Engineer: A phenylalanine on one helix of the target, a PTS family cellobiose porter component IIA, sits among several side chains of my nanobody.

The target sequence is MDGLELVAFQIISSVGTARSCYIEAIQEAKNGNFDTAHSLIKEGEENYVTGHHAHAELIQKEANEENIPFSLILMHAEDQLMSAEAFKIIAEEFIEIHQQLQQ

The starting nanobody is QWQLVESGGGLVQAGGSLRLSCTASGFIFSRITLGWYRQTAGNEREWVAFINGDSFTLYADSVKGRFTISRDNAKNTVYLQMNSLKPEDTAVYYCATKPLSFSQETSWGQGTPVTVSS

Computed backbone of the complex, before any changes:
Amino acid sequence: MDGLELVAFQIISSVGTARSCYIEAIQEAKNGNFDTAHSLIKEGEENYVTGHHAHAELIQKEANEENIPFSLILMHAEDQLMSAEAFKIIAEEFIEIHQQLQQ
Amino acid sequence: QWQLVESGGGLVQAGGSLRLSCTASGFIFSRITLGWYRQTAGNEREWVAFINGDSFTLYADSVKGRFTISRDNAKNTVYLQMNSLKPEDTAVYYCATKPLSFSQETSWGQGTPVTVSS
């Protein structure tokens, strides 16, 4: 096995964890647990940065080496990055909305 | 605080099977990536198999088709089913949380020894 599958797996897993944190933050905000919701956003951000850094290292490896072949596992890593970015924005908006509703 | 407890190691004849278990506590188990590593004397630990929170798996080439990793979120447990064991599978097997950062230190269990005799 080459190292590409392991890097893609690490990206997928890291940003998938980030997305799960963001989704859970929405649920905590719905229950009024805003300190917990904000902690989950922070945990999600830490996991997202980890995945984004691994992705940037993969891009650098391609720039310094020959082809990195197109593969479904790399596509999946890309879609998970995009999904996690979107869910962060959504979660932050829902935290704000629920805070306003409980004022 | 992470706690990982491995079990299921032992002595087995070549061609035999073992199932390793790793129970995790102090985590949100459904979100974490877990895996198995192994180490022979005088060598670095090498990864064997990983499973993430969505049950997506990855295997080292040396174990593909023989080992199966799985998770049971209700029991906070990851399993490694090892079939068609070979003497070269002899090692101490460690359960670990796979760091999702390349710079972050992996959390390890205490290890469970596996000996495969010919």

Analyst: The structures and binding changes here are all computed, and none is confirmed by measurement. Numbering runs sequentially along each chain, without an antibody scheme, and every mutation is in the binder.

Engineer: Suppose we mutate leucine 58 to phenylalanine, in CDR2. What happens to binding?

Analyst: It is predicted to weaken greatly. Leu58 lies against the target's Glu5, Leu6 and Phe9, and the variant has no reliable placement. The ring is probably too bulky there.

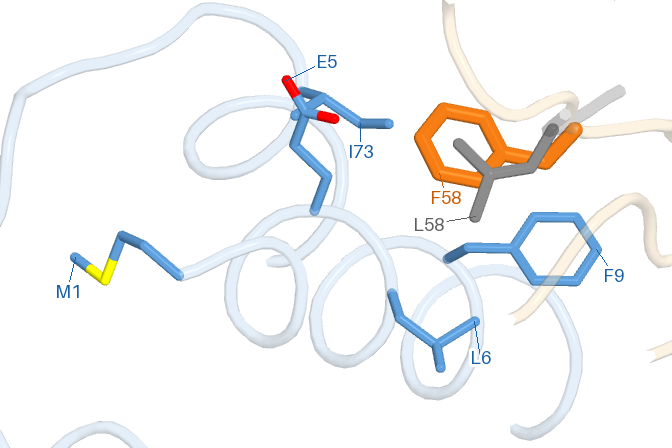
Leucine 58 to phenylalanine, with the old side chain gray, the new one orange, and target residues including Glu5, Leu6 and Phe9 blue. Throughout, dashed lines are the polar contacts of just the one model drawn; the text follows the consensus of the predictions, so the two can differ.

Engineer: Does phenylalanine 50 to tryptophan, in CDR2, improve binding, or is it a liability?

Analyst: It's a predicted liability. Phe50 rests on the target's Leu6 and Phe9. Tryptophan's contacts are uncertain, but its larger ring may fit that hydrophobic patch poorly.

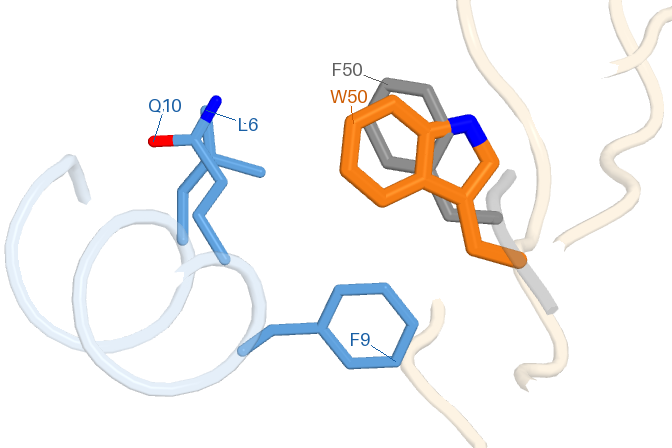
Phenylalanine 50 to tryptophan, beside target Leu6, Phe9 and Gln10.

Engineer: If you combined asparagine 52 to serine in CDR2 with leucine 100 to arginine in CDR3, what would you anticipate?

Analyst: A steep decline in predicted binding. Asn52 touches the target's Phe9 and hydrogen-bonds to its Ser13, while Leu100 covers target Ser13 and Ser14. The variant cannot be placed with confidence. Serine may be too short for the bond, or arginine awkward to bury, but the effects can't be separated.

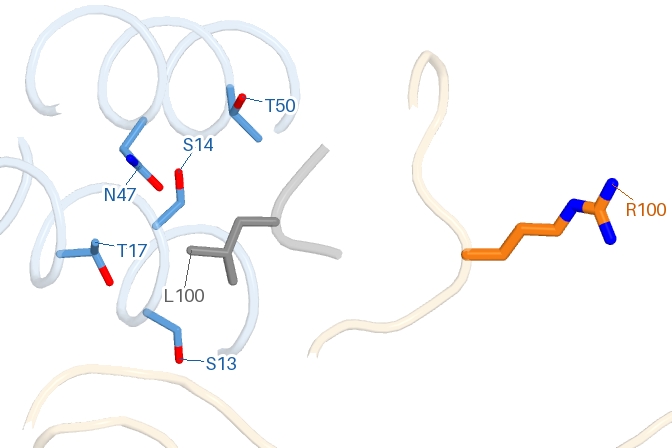
Leucine 100 to arginine, overlaid on the earlier pose near target Ser13, Ser14 and Thr17.

Engineer: Would isoleucine 51 to tryptophan, in CDR2, tighten or loosen the grip?

Analyst: Loosen it considerably, by prediction. Ile51 only grazes the target's Phe9, and the variant has no dependable pose, so contacts don't explain this. Perhaps isoleucine supports the loop's shape.

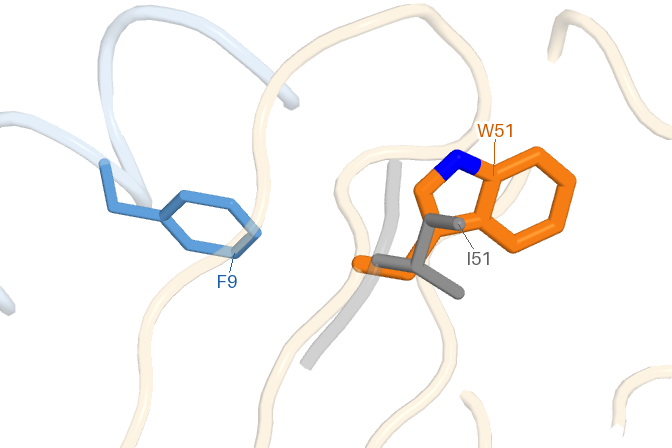
Isoleucine 51 to tryptophan, overlaid on the earlier pose near target Phe9.

Engineer: I need a binder at least as good as the best design so far. Does threonine 33 to glycine, in CDR1, clear that bar?

Analyst: No, it is predicted to fall far short. Thr33 leans on the target's Phe9. The new arrangement is unclear, but glycine has no side chain to offer that ring and may make the loop too flexible.

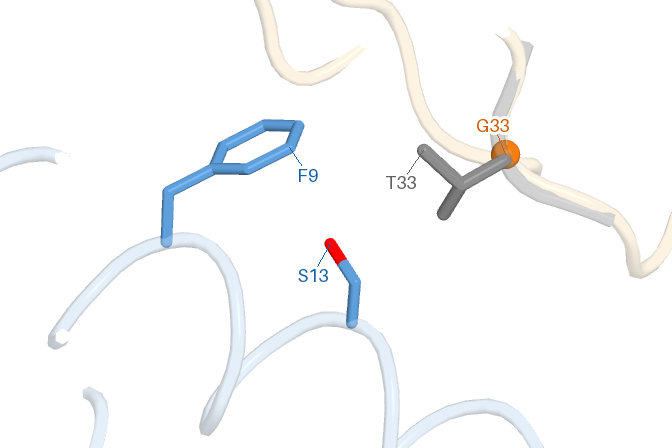
Threonine 33 to glycine, overlaid on the earlier pose near target Phe9 and Ser13.

Engineer: For arginine 31 to tryptophan, in CDR1, which way does binding move?

Analyst: Downward, in the prediction. Arg31 forms salt bridges with the target's Glu24 and Glu43, touches its Ser20 and Cys21, and has a backbone hydrogen bond with its Thr17. Tryptophan's placement is uncertain, but losing the charge pairing is a plausible cost.

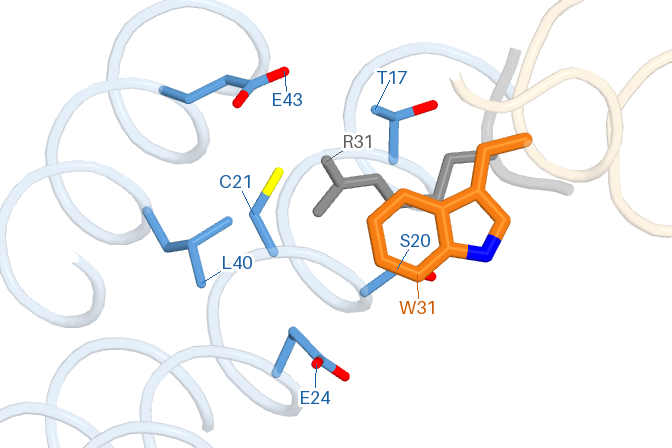
Arginine 31 to tryptophan, beside target Thr17, Glu24 and Glu43.

Engineer: Suppose we mutate leucine 58 to glutamate. What happens?

Analyst: Binding is expected to weaken sharply, and no clear pose emerges. A negative charge probably sits badly beside the target's acidic Glu5 and nonpolar Leu6 and Phe9, which leucine touches.

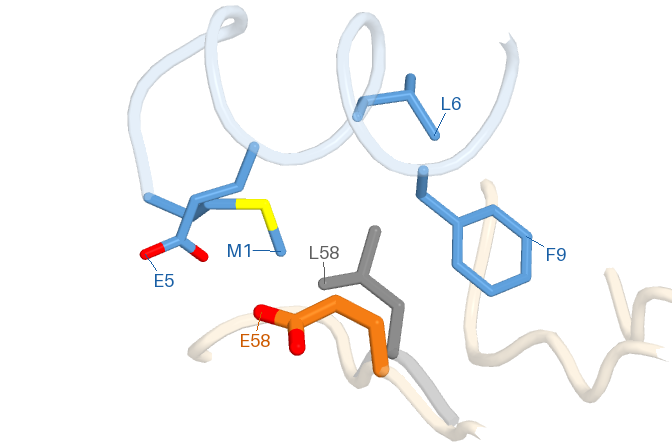
Leucine 58 to glutamate, overlaid on the earlier pose near target Glu5, Leu6 and Phe9.

Engineer: Is serine 101 to histidine, in CDR3, a help or a liability?

Analyst: Neither; it's predicted to be about neutral. Serine just brushes the target's Thr50, whereas histidine meets its Glu46. Binder Phe56 gains contact with target His76, and binder Lys98 with target Phe9, but Arg31 loses its backbone bond to target Thr17. These shifts may cancel, and serine stays.

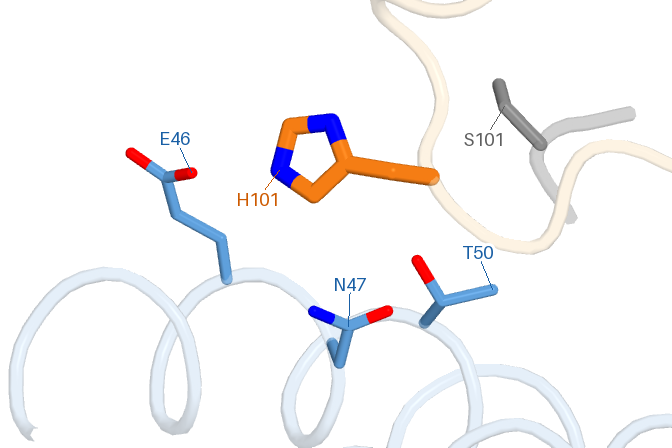
Serine 101 to histidine near target Glu46, Asn47 and Thr50, with the old binder overlaid on the new pose.

Engineer: If you paired arginine 31 to glutamate with leucine 58 to phenylalanine, what would you anticipate?

Analyst: A large predicted decline, with no trustworthy pose. Glutamate could repel the target's Glu24 and Glu43, arginine's former partners. However, Phe58 alone fares far worse too, so the charge reversal's share is unknown.

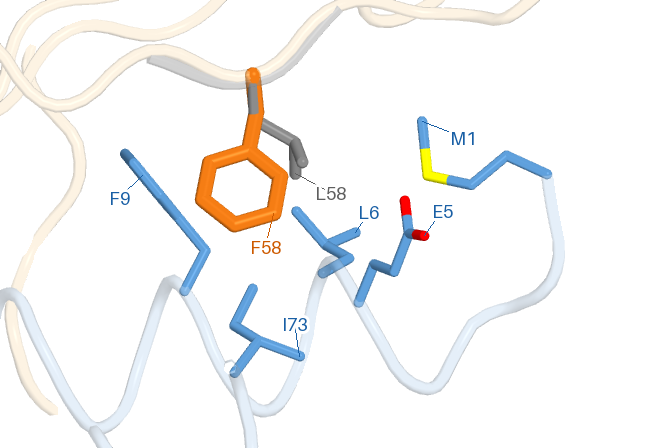
Leucine 58 to phenylalanine in the paired variant, overlaid on the earlier pose near target Glu5, Leu6 and Phe9.

Engineer: Would phenylalanine 56 to leucine, in CDR2, tighten or loosen the grip?

Analyst: Neither, as modelled. Leucine keeps contact with the target's Phe9 and Ile12 but misses its Ile73. Binder Lys98 also loses target Gln10, and binder Leu100 loses target Ser14. A smaller hydrophobic group seems adequate, though Phe56 is retained.

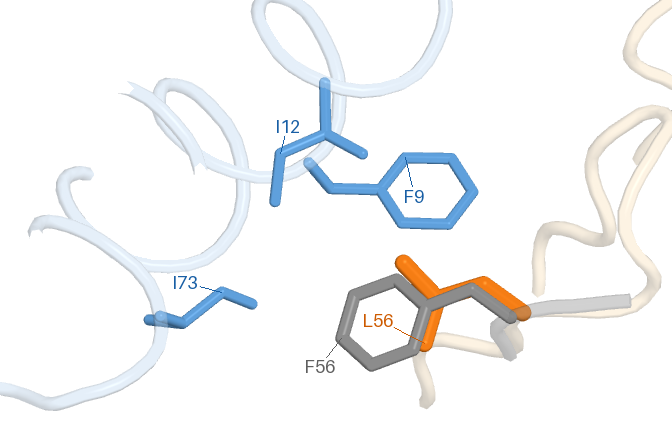
Phenylalanine 56 to leucine, beside target Phe9, Ile12 and Ile73.

Engineer: Does isoleucine 51 to lysine at least match the best design so far?

Analyst: No, its predicted binding falls far below it, and its placement is unresolved. Isoleucine's marginal contact with target Phe9 again explains little. Like tryptophan, lysine may disturb the binder's own structure.

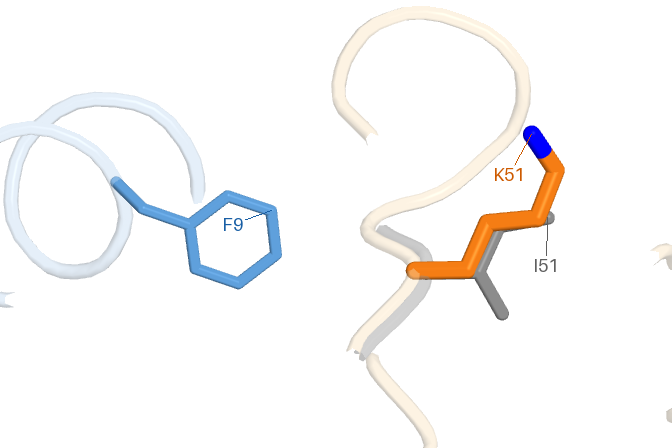
Isoleucine 51 to lysine, overlaid on the earlier pose near target Phe9.

Engineer: For phenylalanine 56 to histidine, what is the direction of any change?

Analyst: Downward: computed binding deteriorates, so the starting design remains the best so far. Histidine's contacts are uncertain, but the target's Phe9, Ile12 and Ile73 form a greasy patch. Since leucine is tolerated, hydrophobicity seems to matter more than having a ring.

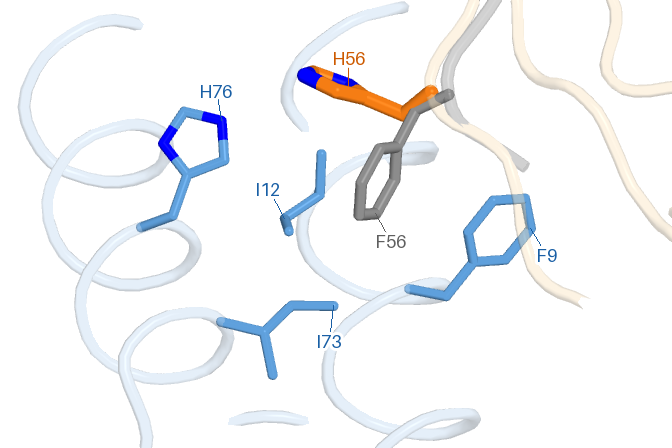
Phenylalanine 56 to histidine, beside target Phe9, Ile12, Ile73 and His76.

Engineer: Suppose we introduce threonine 33 to proline together with lysine 98 to methionine, in CDR3. What happens?

Analyst: Binding is predicted to improve, and both mutations carry forward. Pro33 keeps threonine's contact with target Phe9. Met98 touches target Gln10, as lysine does, and also reaches Phe9, while binder Leu100 gains target Thr17. Proline may steady its loop, and methionine may suit the aromatic surface, but neither can be credited alone.

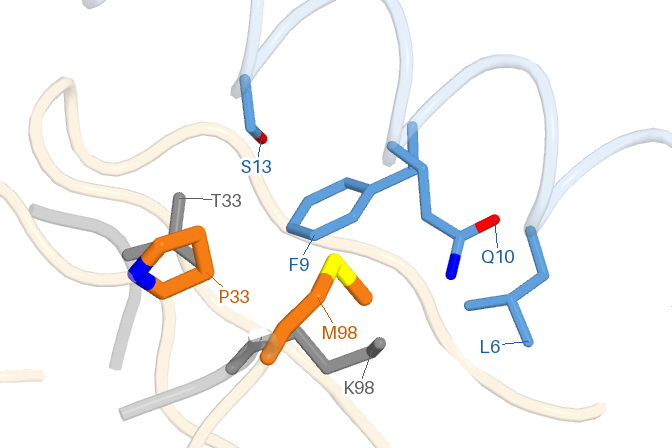
Threonine 33 to proline and lysine 98 to methionine, beside target Leu6, Phe9, Gln10 and Ser13.

Engineer: Does phenylalanine 102 to tyrosine, in CDR3, improve on that design or detract from it?

Analyst: Neither; predicted binding is about the same. Both rings lie against the target's Val49, Thr50 and His53. Tyrosine adds a hydrogen bond to that histidine, which may only repay the cost of taking its hydroxyl out of water. Phe102 stays.

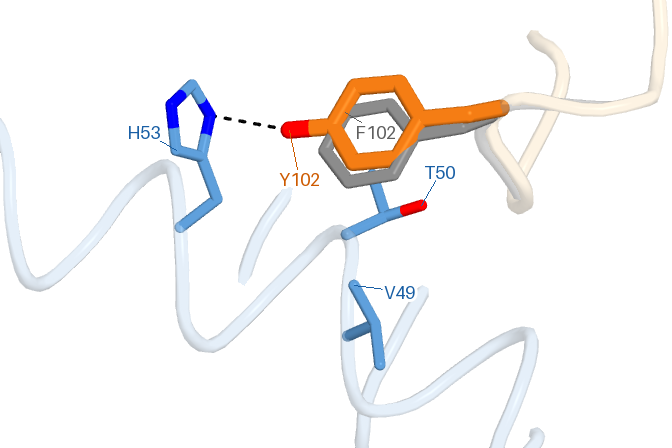
Phenylalanine 102 to tyrosine, beside target Val49, Thr50 and His53.

Engineer: If you tried asparagine 52 to valine, what would you expect?

Analyst: A large drop in predicted binding, with no well-defined pose. Asn52 touches target Phe9 and hydrogen-bonds to target Ser13. Valine's branched, nonpolar side chain cannot make that bond, which probably contributes.

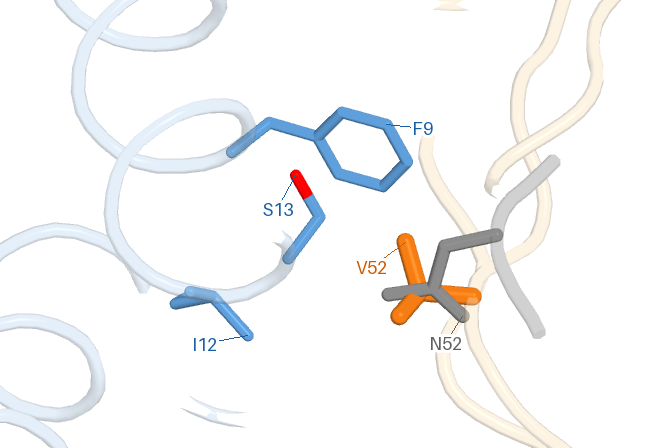
Asparagine 52 to valine, beside target Phe9, Ile12 and Ser13.

Engineer: Would serine 101 to threonine tighten or loosen the grip?

Analyst: Tighten it, by prediction, so it joins Pro33 and Met98. In this background serine touches the target's Glu46, and threonine reaches its Asn47 as well. The extra methyl group may fill a small gap that the larger histidine suits less well.

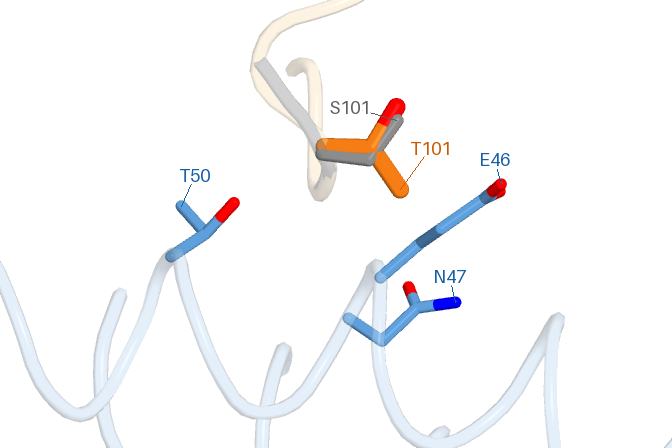
Serine 101 to threonine, beside target Glu46, Asn47 and Thr50.

Engineer: I need something at least as good as that design. Does leucine 58 to valine clear the bar?

Analyst: Yes, it is predicted to surpass it, and valine is kept. Leucine touches the target's Glu5, Leu6 and Phe9, and valine only Phe9. However, the binder's framework Asp61 now meets target Asp2 and forms a backbone hydrogen bond with it. A smaller nonpolar side chain may let the framework settle closer, which fits the poor showing of bulky phenylalanine and charged glutamate.

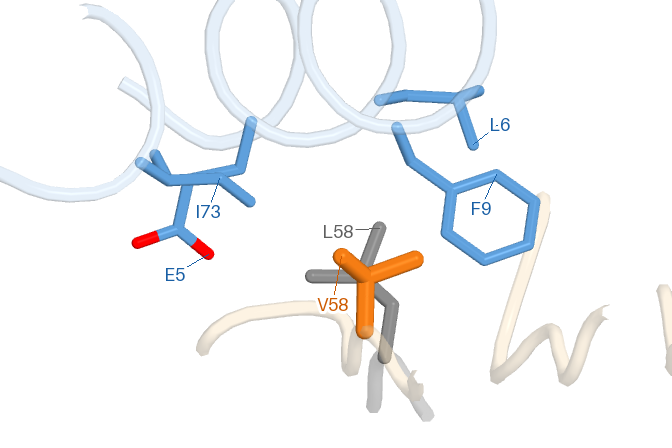
Leucine 58 to valine, beside target Glu5, Leu6, Phe9 and Ile73.

Engineer: Which design ranks best overall?

Analyst: The one carrying Pro33, Val58, Met98 and Thr101. Its predicted binding is far better than the starting design's, and its interface is modelled with moderate confidence.

Its sequence is QWQLVESGGGLVQAGGSLRLSCTASGFIFSRIPLGWYRQTAGNEREWVAFINGDSFTVYADSVKGRFTISRDNAKNTVYLQMNSLKPEDTAVYYCATMPLTFSQETSWGQGTPVTVSS

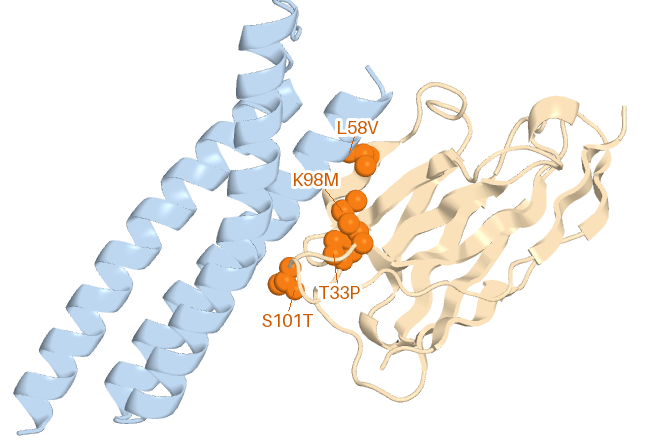
The whole final complex, with the target pale blue, the binder pale orange and the side chains that differ from the start as orange spheres.

Engineer: What does this target want from a binder?

Analyst: The predictions favor a close-fitting, mostly nonpolar collar around the target's Phe9, made of binder Pro33, Phe50, Val58, Met98 and phenylalanine or leucine at 56. Beside it, they favor Asn52 for its hydrogen bond to target Ser13.

Further along CDR3, Leu100 covers target Ser13 and Ser14, a compact Thr101 meets target Glu46 and Asn47, and an aromatic ring at 102 rests on target Val49, Thr50 and His53. Positive charges complement the acidic rim, with binder Arg31 pairing with target Glu43 and framework Lys64 with target Glu5. Framework Trp47 adds contact with target Asp2 and Leu6.

In the binder, the predictions disfavor extra bulk at 50 or 58, an acid at 58, a polar ring at 56, glycine at 33, valine at 52 and tryptophan at 31. They also favor keeping Ile51, even though it hardly meets the target.